Student: I have two sequences here, a target and the binder designed against it.
Target, a NIPSNAP family containing protein from Roseobacter: MITCTVRYEIDPAKLDAFERYARFWLYKIPAMGGTHHGYHMPHEGPNDIAYCHFSFPSLAAYEDYRARMWEDAECLAAYAFATETQCIRRYDRSFTRPVLDGKTPAELGLM
Starting binder, a nanobody: QVQLVESGGGLVQPGRSLRLSCAASGYPLSYLVSAWYRQAPGKQRELVASINVIDGKKYADSVKGRFTISRDNGKNTVYLQMNSLKPEDTAVYYCNVARGKYWGQGTQVTVSS

Computed backbone of the complex, before any changes:
């Protein structure tokens, strides 16, 4: 299992637009074979930083998802929505291996 | 909890227009998928139109080009504009939000000469 973490620099005047964008992906990534772990909006600290985390079984599965995403009309509309609203100023993606690997601590024998 | 109140149904002649409204309370519709379904007597409920959280719209083939779904986030209301109505559009129309989670009571649309 591979987890993608996205750090977003957002326009704090457009938090509602960004949350609508996030809610689309919370639905769409599972519909396309991923597991979504959530979006995290600014609360205390910087007023313009958000995170999300989602996973695929492998980097190969993620690459297949990216190819299908670019052919999907709804995904293309989501990118157009972000561009039109200007809610995202910058983002970074990184990939990590999750220690839980889709299991609970109990399933790993830690409890 | 989301509460839905539908309005705008009625009896109209073929070729006329109606606008259905679904006013929501309890949660912002901009954060939910909204849809219109319809059910004719003796038939299963069918999807008519949907609008997603980023204003992406889908329509049943039978209504494309005639019906338009829209959402007014300030009024927390979703609309169905129904143009060029046909007798086969006669049904009870239901507002739905959150992908089947919340339903309105329905409003009757009858298209007859």
């Amino acid at each position: 299992m591979i987890t993608c973490t996205v750090r977003y620099e957002i326009d704090p005047a457009k938090l509602d637009a960004f949350e609508r964008y996030a809610r689309f992906w919370l639905y769409k990534i599972p519909a396309m074979g991923g597991t979504h772990h959530g979006y995290h909006m600014p609360h205390e600290g910087p007023n313009d930083i958000a995170y999300c985390h989602f996973s695929f079984p492998s980097l190969a599965a993620y690459e297949d998802y990216r190819a299908r995403m670019w052919e999907d009309a709804e995904c293309l509309a989501a990118y157009a929505f972000a561009t039109e609203t200007q809610c995202i100023r910058r983002y970074d993606r990184s990939f990590t291996r999750p220690v839980l690997d889709g299991k609970t601590p109990a399933e790993l024998g830690l409890m | 909890q989301v509460q839905l109140v539908e309005s705008g149904g009625g009896l109209v002649q073929p070729g006329r227009s109606l606008r259905l409204s679904c006013a929501a309370s309890g949660y912002p519709l901009s954060y939910l998928v909204s849809a219109w379904y319809r059910q004719a007597p003796g038939k299963q409920r069918e999807l008519v139109a949907s609008i997603n959280v980023i204003d992406g719209k889908k329509y049943a083939d039978s209504v494309k080009g005639r019906f338009t779904i829209s959402r007014d986030n300030g009024k927390n209301t979703v609309y169905l504009q129904m143009n060029s109505l046909k007798p086969e559009d006669t049904a009870v129309y239901y507002c739905n939000v959150a992908r089947g989670k919340y339903w309105g009571q329905g409003t009757q649309v009858t298209v007859s000469s």
Where does the one sit on the other?

Tutor: Mostly on target helices, at D16, E19, R20, Y21, R23, F24, Y27, E74, A77, A78 and F81, with A73 in a neighbouring loop. The binder uses its three CDR loops, numbered here simply by position along the chain. In CDR1, Y27 hydrogen-bonds to the target's R23, and Y31 reaches D16, E19, R20 and R23. In CDR2, V53 meets R20, R23 and F24, I54 sits among F24, A77, A78 and F81, D55 pairs with R20, and K58 pairs with E74. In CDR3, R99 lies against the target's own Y27. One framework residue, R71, sits near R20 with the same charge, which is unlikely to help. All of this, structures and outcomes alike, is computed by a structure prediction model, and no experiment has tested it.

Student: Take the mutation Y to F at position 31. The tyrosine hydrogen-bonds to the target's D16, packs against E19, R20 and R23, and its backbone hydrogen-bonds to R23. If we swap in F, does the binder hold onto the target any differently?

Tutor: Yes, it is predicted to lose some hold, so the starting design remains the incumbent. F31 keeps the packing and the backbone bond to R23, but the bond to D16 is gone. Phenylalanine has no hydroxyl, so an acidic target residue probably goes unanswered.

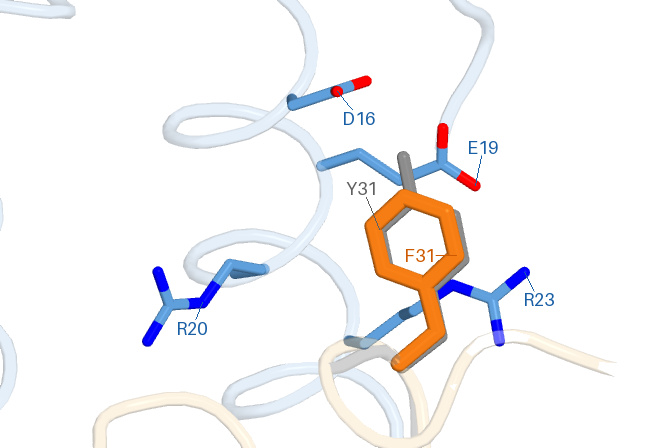
Close-up of Y to F at position 31, with the old side chain gray, the new one orange, and the target's D16, E19, R20 and R23 blue. Throughout, dashed lines are the polar contacts of just the one model drawn; some don't hold up in repeat predictions, and the text doesn't count them.

Student: Another mutant repeats Y to F at position 31 and adds S to A at position 30 and V to I at position 53. S30 only grazes the target's R20, while V53 packs on R23 and F24 and hydrogen-bonds to R20 through its backbone. How would you characterise the effect on binding?

Tutor: Strongly unfavourable: predicted binding suffers far more than with F31 alone, and the incumbent stays. The model no longer settles on a docked arrangement, so there are no new contacts to read. The extra damage came with A30 and I53 together, and the result can't divide it between them.

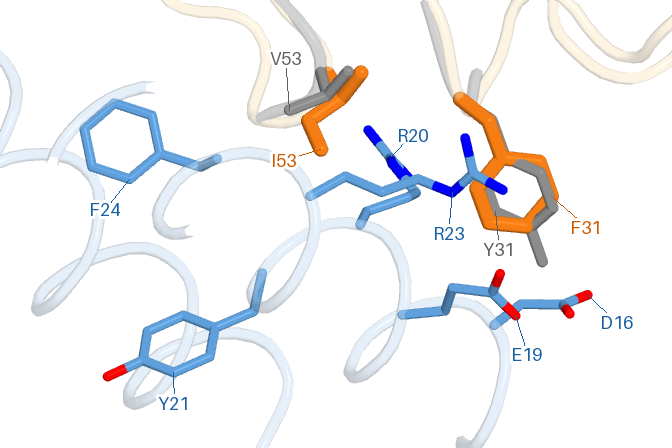
Close-up of Y to F at position 31 and V to I at position 53, laid onto the earlier design's pose, with the target's D16, E19, R20, Y21, R23 and F24.

Student: Now three mutations at once: Y to N at position 31, I to V at position 54 and R to N at position 99. That touches the D16 contact, the greasy pocket of F24, A77, A78 and F81, and the packing on the target's Y27. Can you explain how this changes binding?

Tutor: It erodes predicted binding badly, and the incumbent stands. Again no reliable docked pose comes out. All three replacements are smaller than what they replace, so lost packing is a fair guess, but no single one can be blamed.

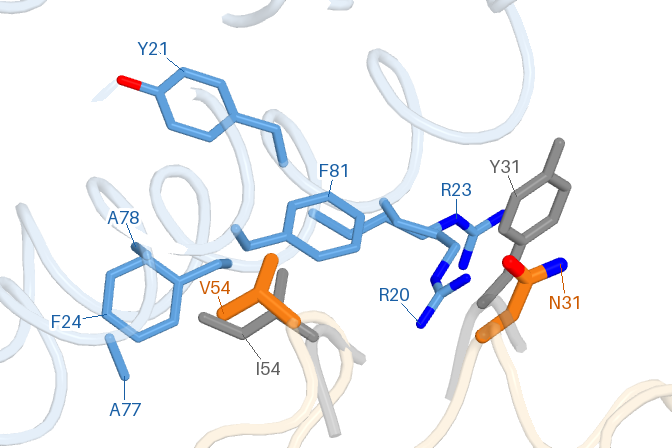
Close-up of I to V at position 54 and Y to N at position 31, with the target's R20, Y21, R23, F24, A77, A78 and F81.

Student: What about position 99 by itself, R to Y? The arginine packs on the target's Y27. Would that be a gain or a loss?

Tutor: Neither one; the prediction is about level, so the incumbent is kept. Y99 only skims the target's Y27, and I54 gives up its contact with A77, yet the outcome hardly moves. That suggests the arginine's packing contributes little here.

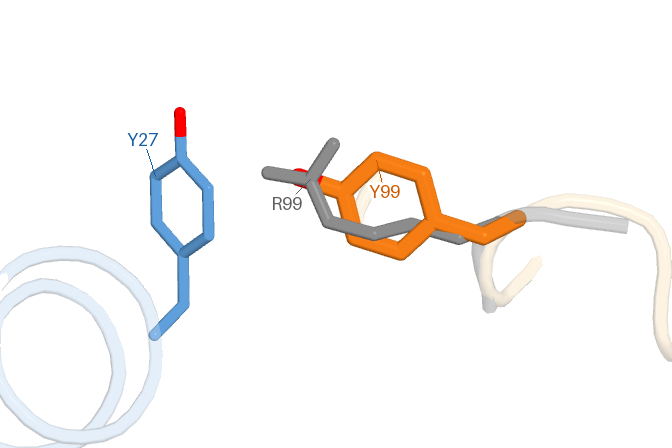
Close-up of R to Y at position 99, with the target's Y27.

Student: I'm deciding whether to order the mutant with I to L at position 54. The isoleucine packs on F24, A77, A78 and F81. Does it bind better or worse than the incumbent?

Tutor: Worse, by the prediction, so I54 stays. L54 still packs on F24, A78 and F81 and picks up R20, but it loses A77. Leucine is just as greasy and the same size, so the likely issue is shape: the branching of isoleucine seems to suit this pocket better.

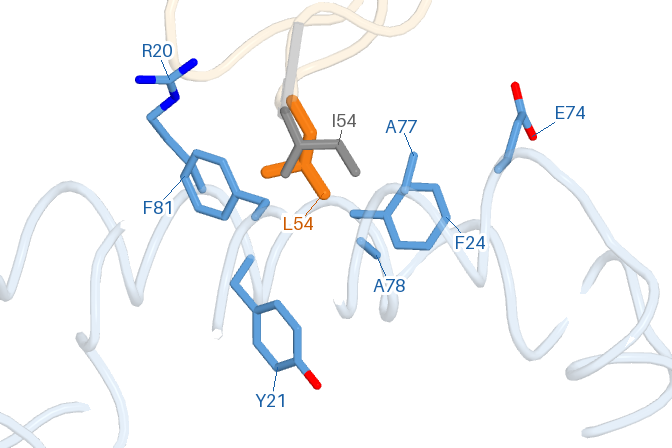
Close-up of I to L at position 54, with the target's R20, Y21, F24, E74, A77, A78 and F81.

Student: Next, V to D at position 33, in CDR1. The valine has no steady contact with the target. If we swap in the aspartate, does the binder hold on any differently?

Tutor: Yes, it is predicted to hold on better, and this mutant becomes the incumbent. D33 doesn't touch the target either. What changes is R99, which gains a hydrogen bond to the target's Y27. An indirect effect within the binder is possible, but the contacts don't show how it would work.

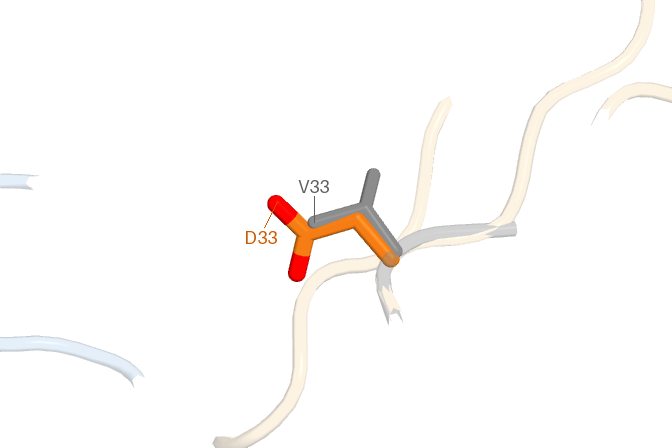
Close-up of V to D at position 33, where no target residue is close enough to be drawn.

Student: On that background, a mutant combines I to A at position 54, D to E at position 55 and R to Y at position 99. I54 fills the greasy pocket, D55 forms a salt bridge with the target's R20, and R99 now bonds to and packs on the target's Y27. Characterise the effect for me.

Tutor: Very unfavourable: predicted binding drops steeply, the docked pose is lost, and the incumbent remains. Alanine leaves much of the pocket empty, which probably hurts. Glutamate keeps the charge but is longer, and whether that matters can't be separated out here.

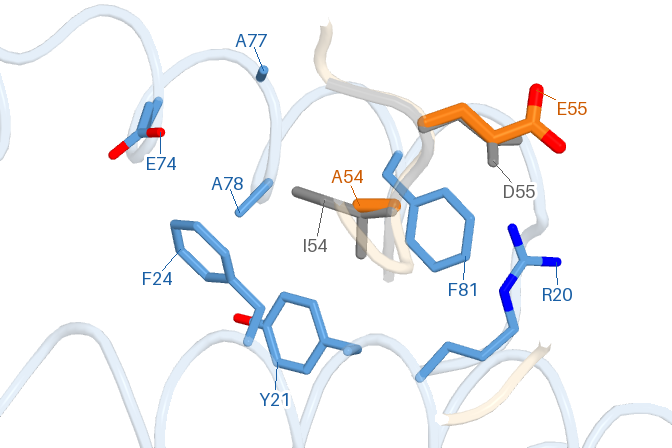
Close-up of I to A at position 54 and D to E at position 55, laid onto the earlier design's pose, with the target's R20, Y21, F24, E74, A77, A78 and F81.

Student: Back to position 31, this time Y to L alone. The tyrosine still has its bond to D16 and its packing on E19, R20 and R23. How does leucine change binding?

Tutor: It weakens predicted binding, so Y31 is retained. L31 packs on E19 and R23 and keeps the backbone bond to R23, but loses D16 and R20, although I54 now reaches R20. Like phenylalanine, leucine can't hydrogen-bond to D16 through its side chain, which may explain the drop.

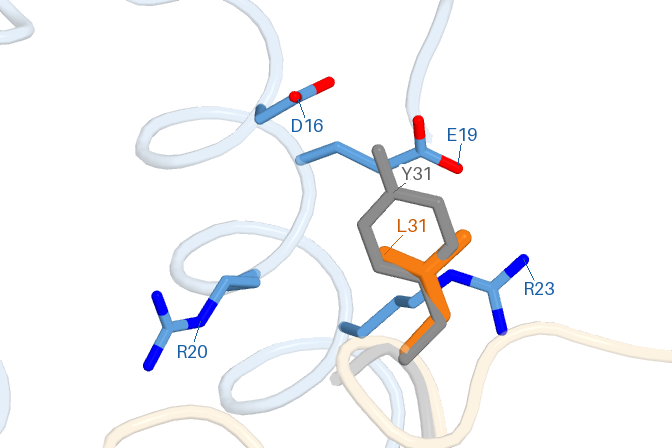
Close-up of Y to L at position 31, with the target's D16, E19, R20 and R23.

Student: Consider Y to G at position 27, N to S at position 52 and R to I at position 99 together. The binder's Y27 hydrogen-bonds to R23, N52 lightly touches F24 and E74, and R99 engages the target's Y27. Gain or loss?

Tutor: A large loss, as predicted, and the incumbent is unchanged. No dependable pose survives. Glycine strips away the whole side chain that bonded to R23, a plausible contributor, though the three mutations can't be told apart.

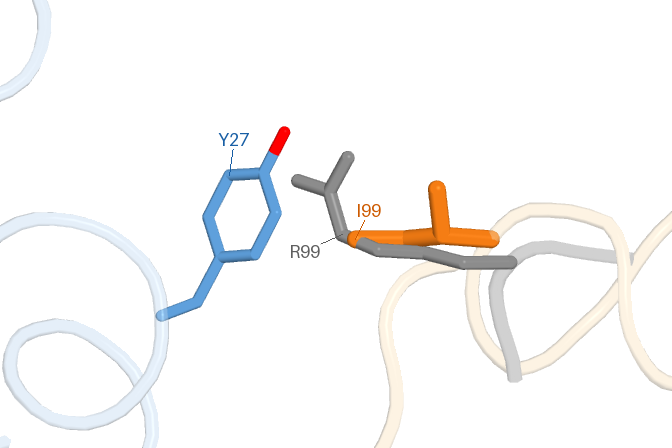
Close-up of R to I at position 99, with the target's Y27.

Student: Here is a mutant I might order: Y to L at position 31 again, with G to F at position 56 and R to K at position 99. G56 has no steady target contact; Y31 and R99 have the contacts we've discussed. Better or worse than the incumbent?

Tutor: Better, according to the prediction, so it takes over as the incumbent. L31 again loses D16 and R20, and K99 keeps the packing on the target's Y27 without the hydrogen bond. F56 packs on A73, E74 and A77, where glycine offered nothing, and the binder's Y27 now also packs on R23. Since L31 was a loss alone, the gain presumably comes from the other two, perhaps from F56's new greasy surface, but neither was tried alone.

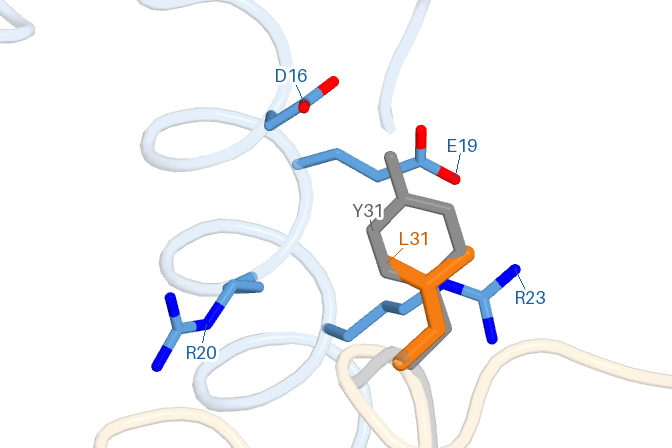
Close-up of Y to L at position 31, with the target's D16, E19, R20 and R23.

Student: Now N to D at position 52, D to N at position 55 and K to L at position 58. N52 makes only light contact, D55 pairs with R20, and K58 pairs with and packs on E74. Does this mutant hold on any differently?

Tutor: Yes, it is predicted to lose its hold almost entirely, and the incumbent stays. The model finds no trustworthy pose. N55 and L58 both remove a charge that answered an opposite charge on the target, so lost salt bridges are the likely reason, with the share of each unknown.

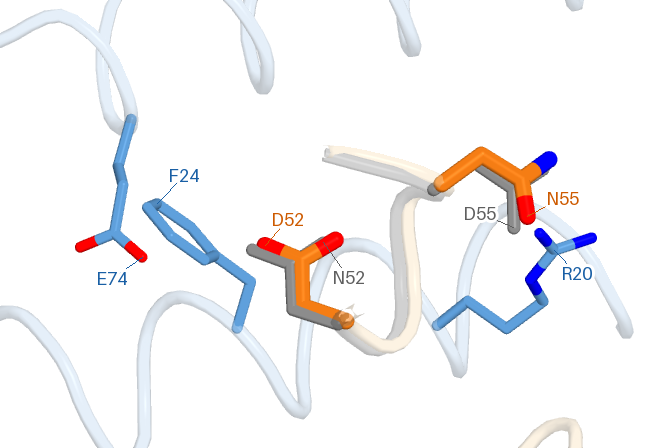
Close-up of D to N at position 55 and N to D at position 52, laid onto the earlier design's pose, with the target's R20, F24 and E74.

Student: Then L to G at position 31, K to T at position 57 and K to P at position 99. L31 packs on E19 and R23, K57 touches nothing steadily, and K99 packs on the target's Y27. What is the effect?

Tutor: Unfavourable: predicted binding declines, though the pose survives, and the incumbent holds its place. G31 keeps only the backbone bond to R23, T57 stays out of contact, P99 loses the target's Y27, and the binder's Y27 no longer packs on R23. Lost side-chain packing is the probable cause, shared in unknown proportion.

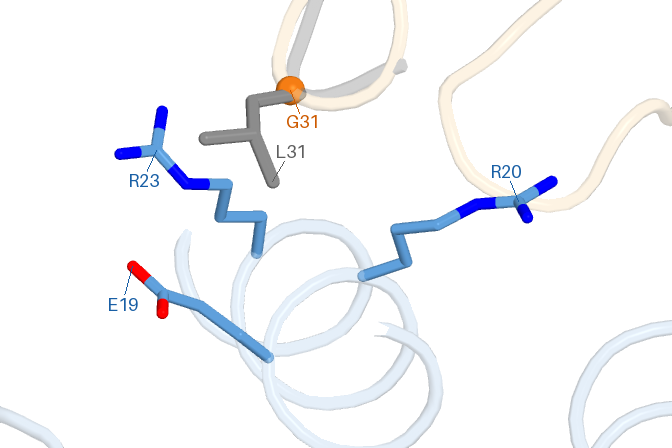
Close-up of L to G at position 31, with the target's E19, R20 and R23.

Student: Another triple: P to K at position 28, L to F at position 31 and K to E at position 57. P28 and K57 have no steady target contacts, and L31 has its packing on E19 and R23. How does this change binding?

Tutor: It boosts predicted binding, and this mutant becomes the incumbent. K28 forms a salt bridge with D16, F31 packs on D16, E19, R20 and R23 while keeping the backbone bond, and E57 still touches nothing. A positive charge facing D16 and a broader aromatic ring both make sense as helpers, but the mutations arrived together.

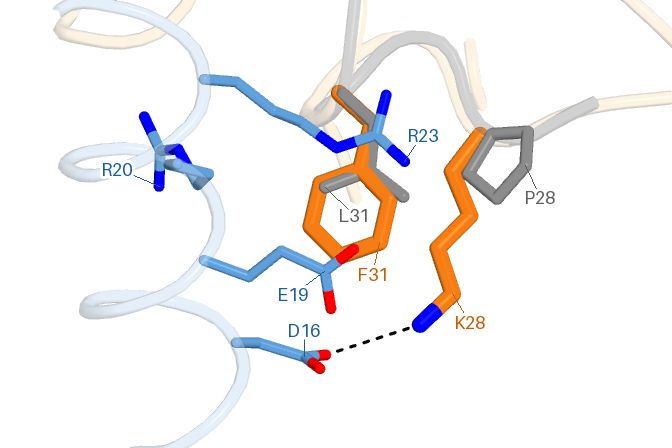
Close-up of L to F at position 31 and P to K at position 28, with the target's D16, E19, R20 and R23.

Student: What of V to I at position 53, F to M at position 56 and K to G at position 58? V53 packs on R23 and F24 with its backbone bonded to R20, F56 covers A73, E74 and A77, and K58 pairs with E74. Gain or loss?

Tutor: A heavy loss in the prediction, so the incumbent stays. The docked pose falls apart. G58 has no side chain to answer E74's charge, which probably matters, but I53 and M56 may contribute too.

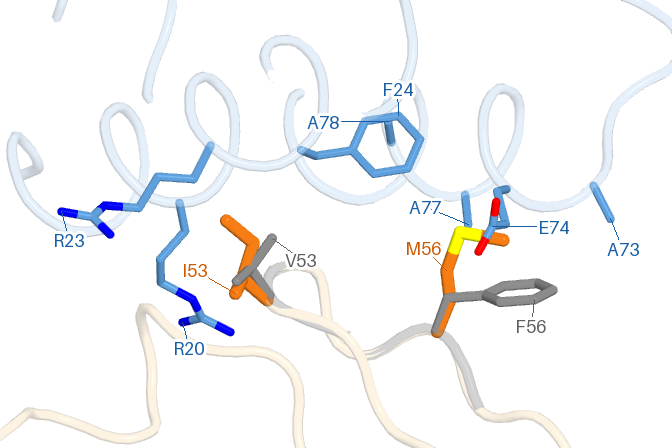
Close-up of V to I at position 53 and F to M at position 56, laid onto the earlier design's pose, with the target's R20, R23, F24, A73, E74, A77 and A78.

Student: And a mutant with N to P at position 52, I to V at position 54 and D to L at position 55? N52 barely makes contact, I54 fills the pocket of F24, A77, A78 and F81, and D55 pairs with R20. Would it be better or worse to order?

Tutor: Much worse, by the prediction, and the incumbent is untouched. No convincing pose remains. L55 can't pair with R20's charge, a likely part of the trouble, though P52 and V54 are confounded with it.

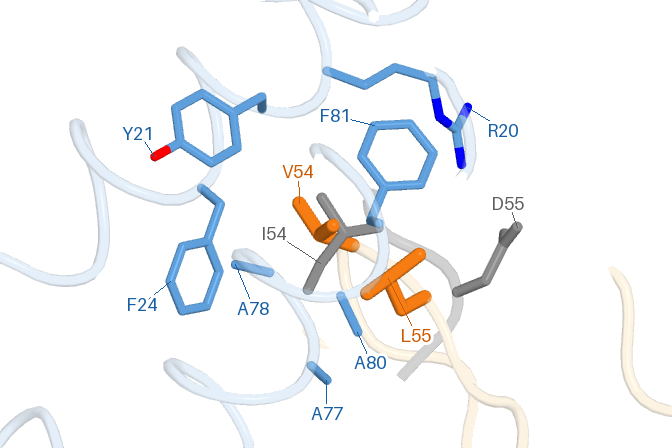
Close-up of I to V at position 54 and D to L at position 55, with the target's R20, Y21, F24, A77, A78, A80 and F81.

Student: Consider F to Y at position 31, A to G at position 98 and K to R at position 99. F31 packs on D16, E19, R20 and R23, A98 has no steady contact, and K99 packs on the target's Y27. Does the binder hold on differently?

Tutor: Not really; it is predicted to be about the same, so the incumbent is kept. Y31 regains a hydrogen bond to D16, R99 regains one to the target's Y27, and G98 touches nothing. Perhaps K28 already satisfies D16, leaving the tyrosine's hydroxyl less to add.

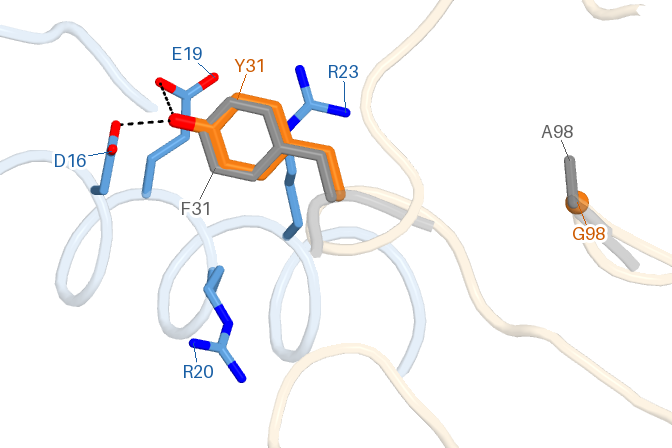
Close-up of F to Y at position 31 and A to G at position 98, with the target's D16, E19, R20 and R23.

Student: Last, F to Y at position 56 alone. The phenylalanine packs on A73, E74 and A77. How would you characterise it?

Tutor: Neutral: predicted binding is essentially unaltered, and the incumbent remains. Y56 packs on the same three residues, so the aromatic ring seems to be what counts, and the added hydroxyl brings no visible contact.

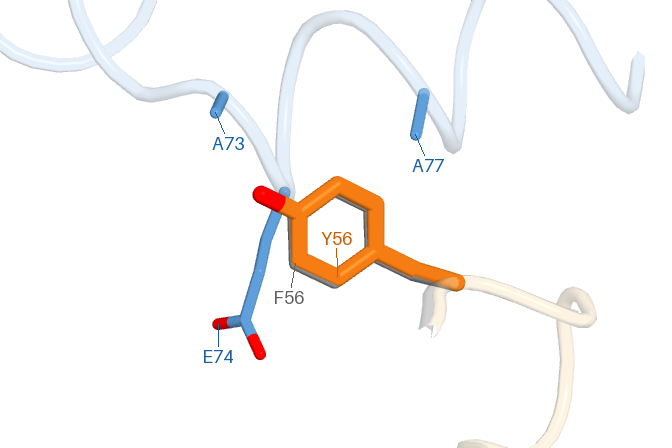
Close-up of F to Y at position 56, with the target's A73, E74 and A77.

Student: So which design finishes on top?

Tutor: The mutant that brought in K28, F31 and E57, on top of the earlier D33, F56 and K99. It is predicted to bind far better than the starting design, with a confidently modelled interface.
Final binder: QVQLVESGGGLVQPGRSLRLSCAASGYKLSFLDSAWYRQAPGKQRELVASINVIDFEKYADSVKGRFTISRDNGKNTVYLQMNSLKPEDTAVYYCNVAKGKYWGQGTQVTVSS

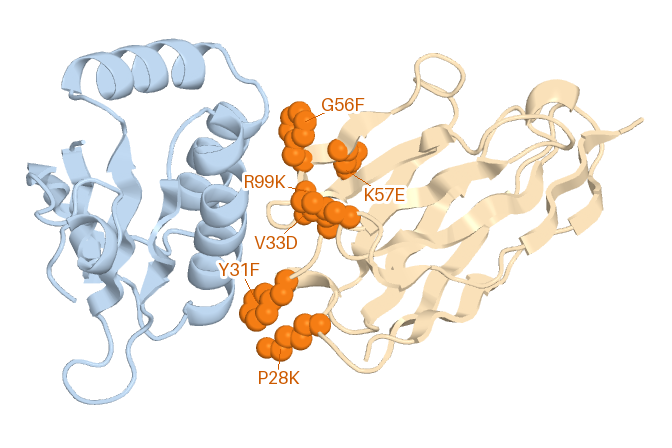
The whole final complex, with the target pale blue, the binder pale orange, and the side chains that differ from the start shown as orange spheres.

Student: What does this target want from a binder, then?

Tutor: The predictions favor a greasy centre ringed by matched charges. At 54, isoleucine fits the pocket of F24, A77, A78 and F81; leucine alone was worse, and valine and alanine appeared only in mutants that collapsed. Beside it, 56 suits an aromatic ring, with phenylalanine and tyrosine equivalent.

For charge, keep an acid at 55 facing R20 and a base at 58 facing E74. Every mutant that altered either one failed badly, though always alongside other mutations, so that advice is strong but not isolated. The same caution covers V53 and the binder's Y27, which are best left alone. A lysine at 28 offers D16 a partner.

Position 31 depends on its surroundings. Tyrosine beat phenylalanine and leucine in the earlier backgrounds, yet phenylalanine does as well once K28 is present, at least in a mutant that also changed 98 and 99. Glycine there looks poor. Position 99 is more forgiving: arginine, lysine and tyrosine all appear in designs that held up, while proline, asparagine and isoleucine appeared only in losing combinations.

Finally, D33 helps in the prediction without touching the target, a reminder that contacts don't explain everything. What to avoid is clearer: shrinking the greasy centre, or removing a charge that has a partner across the interface.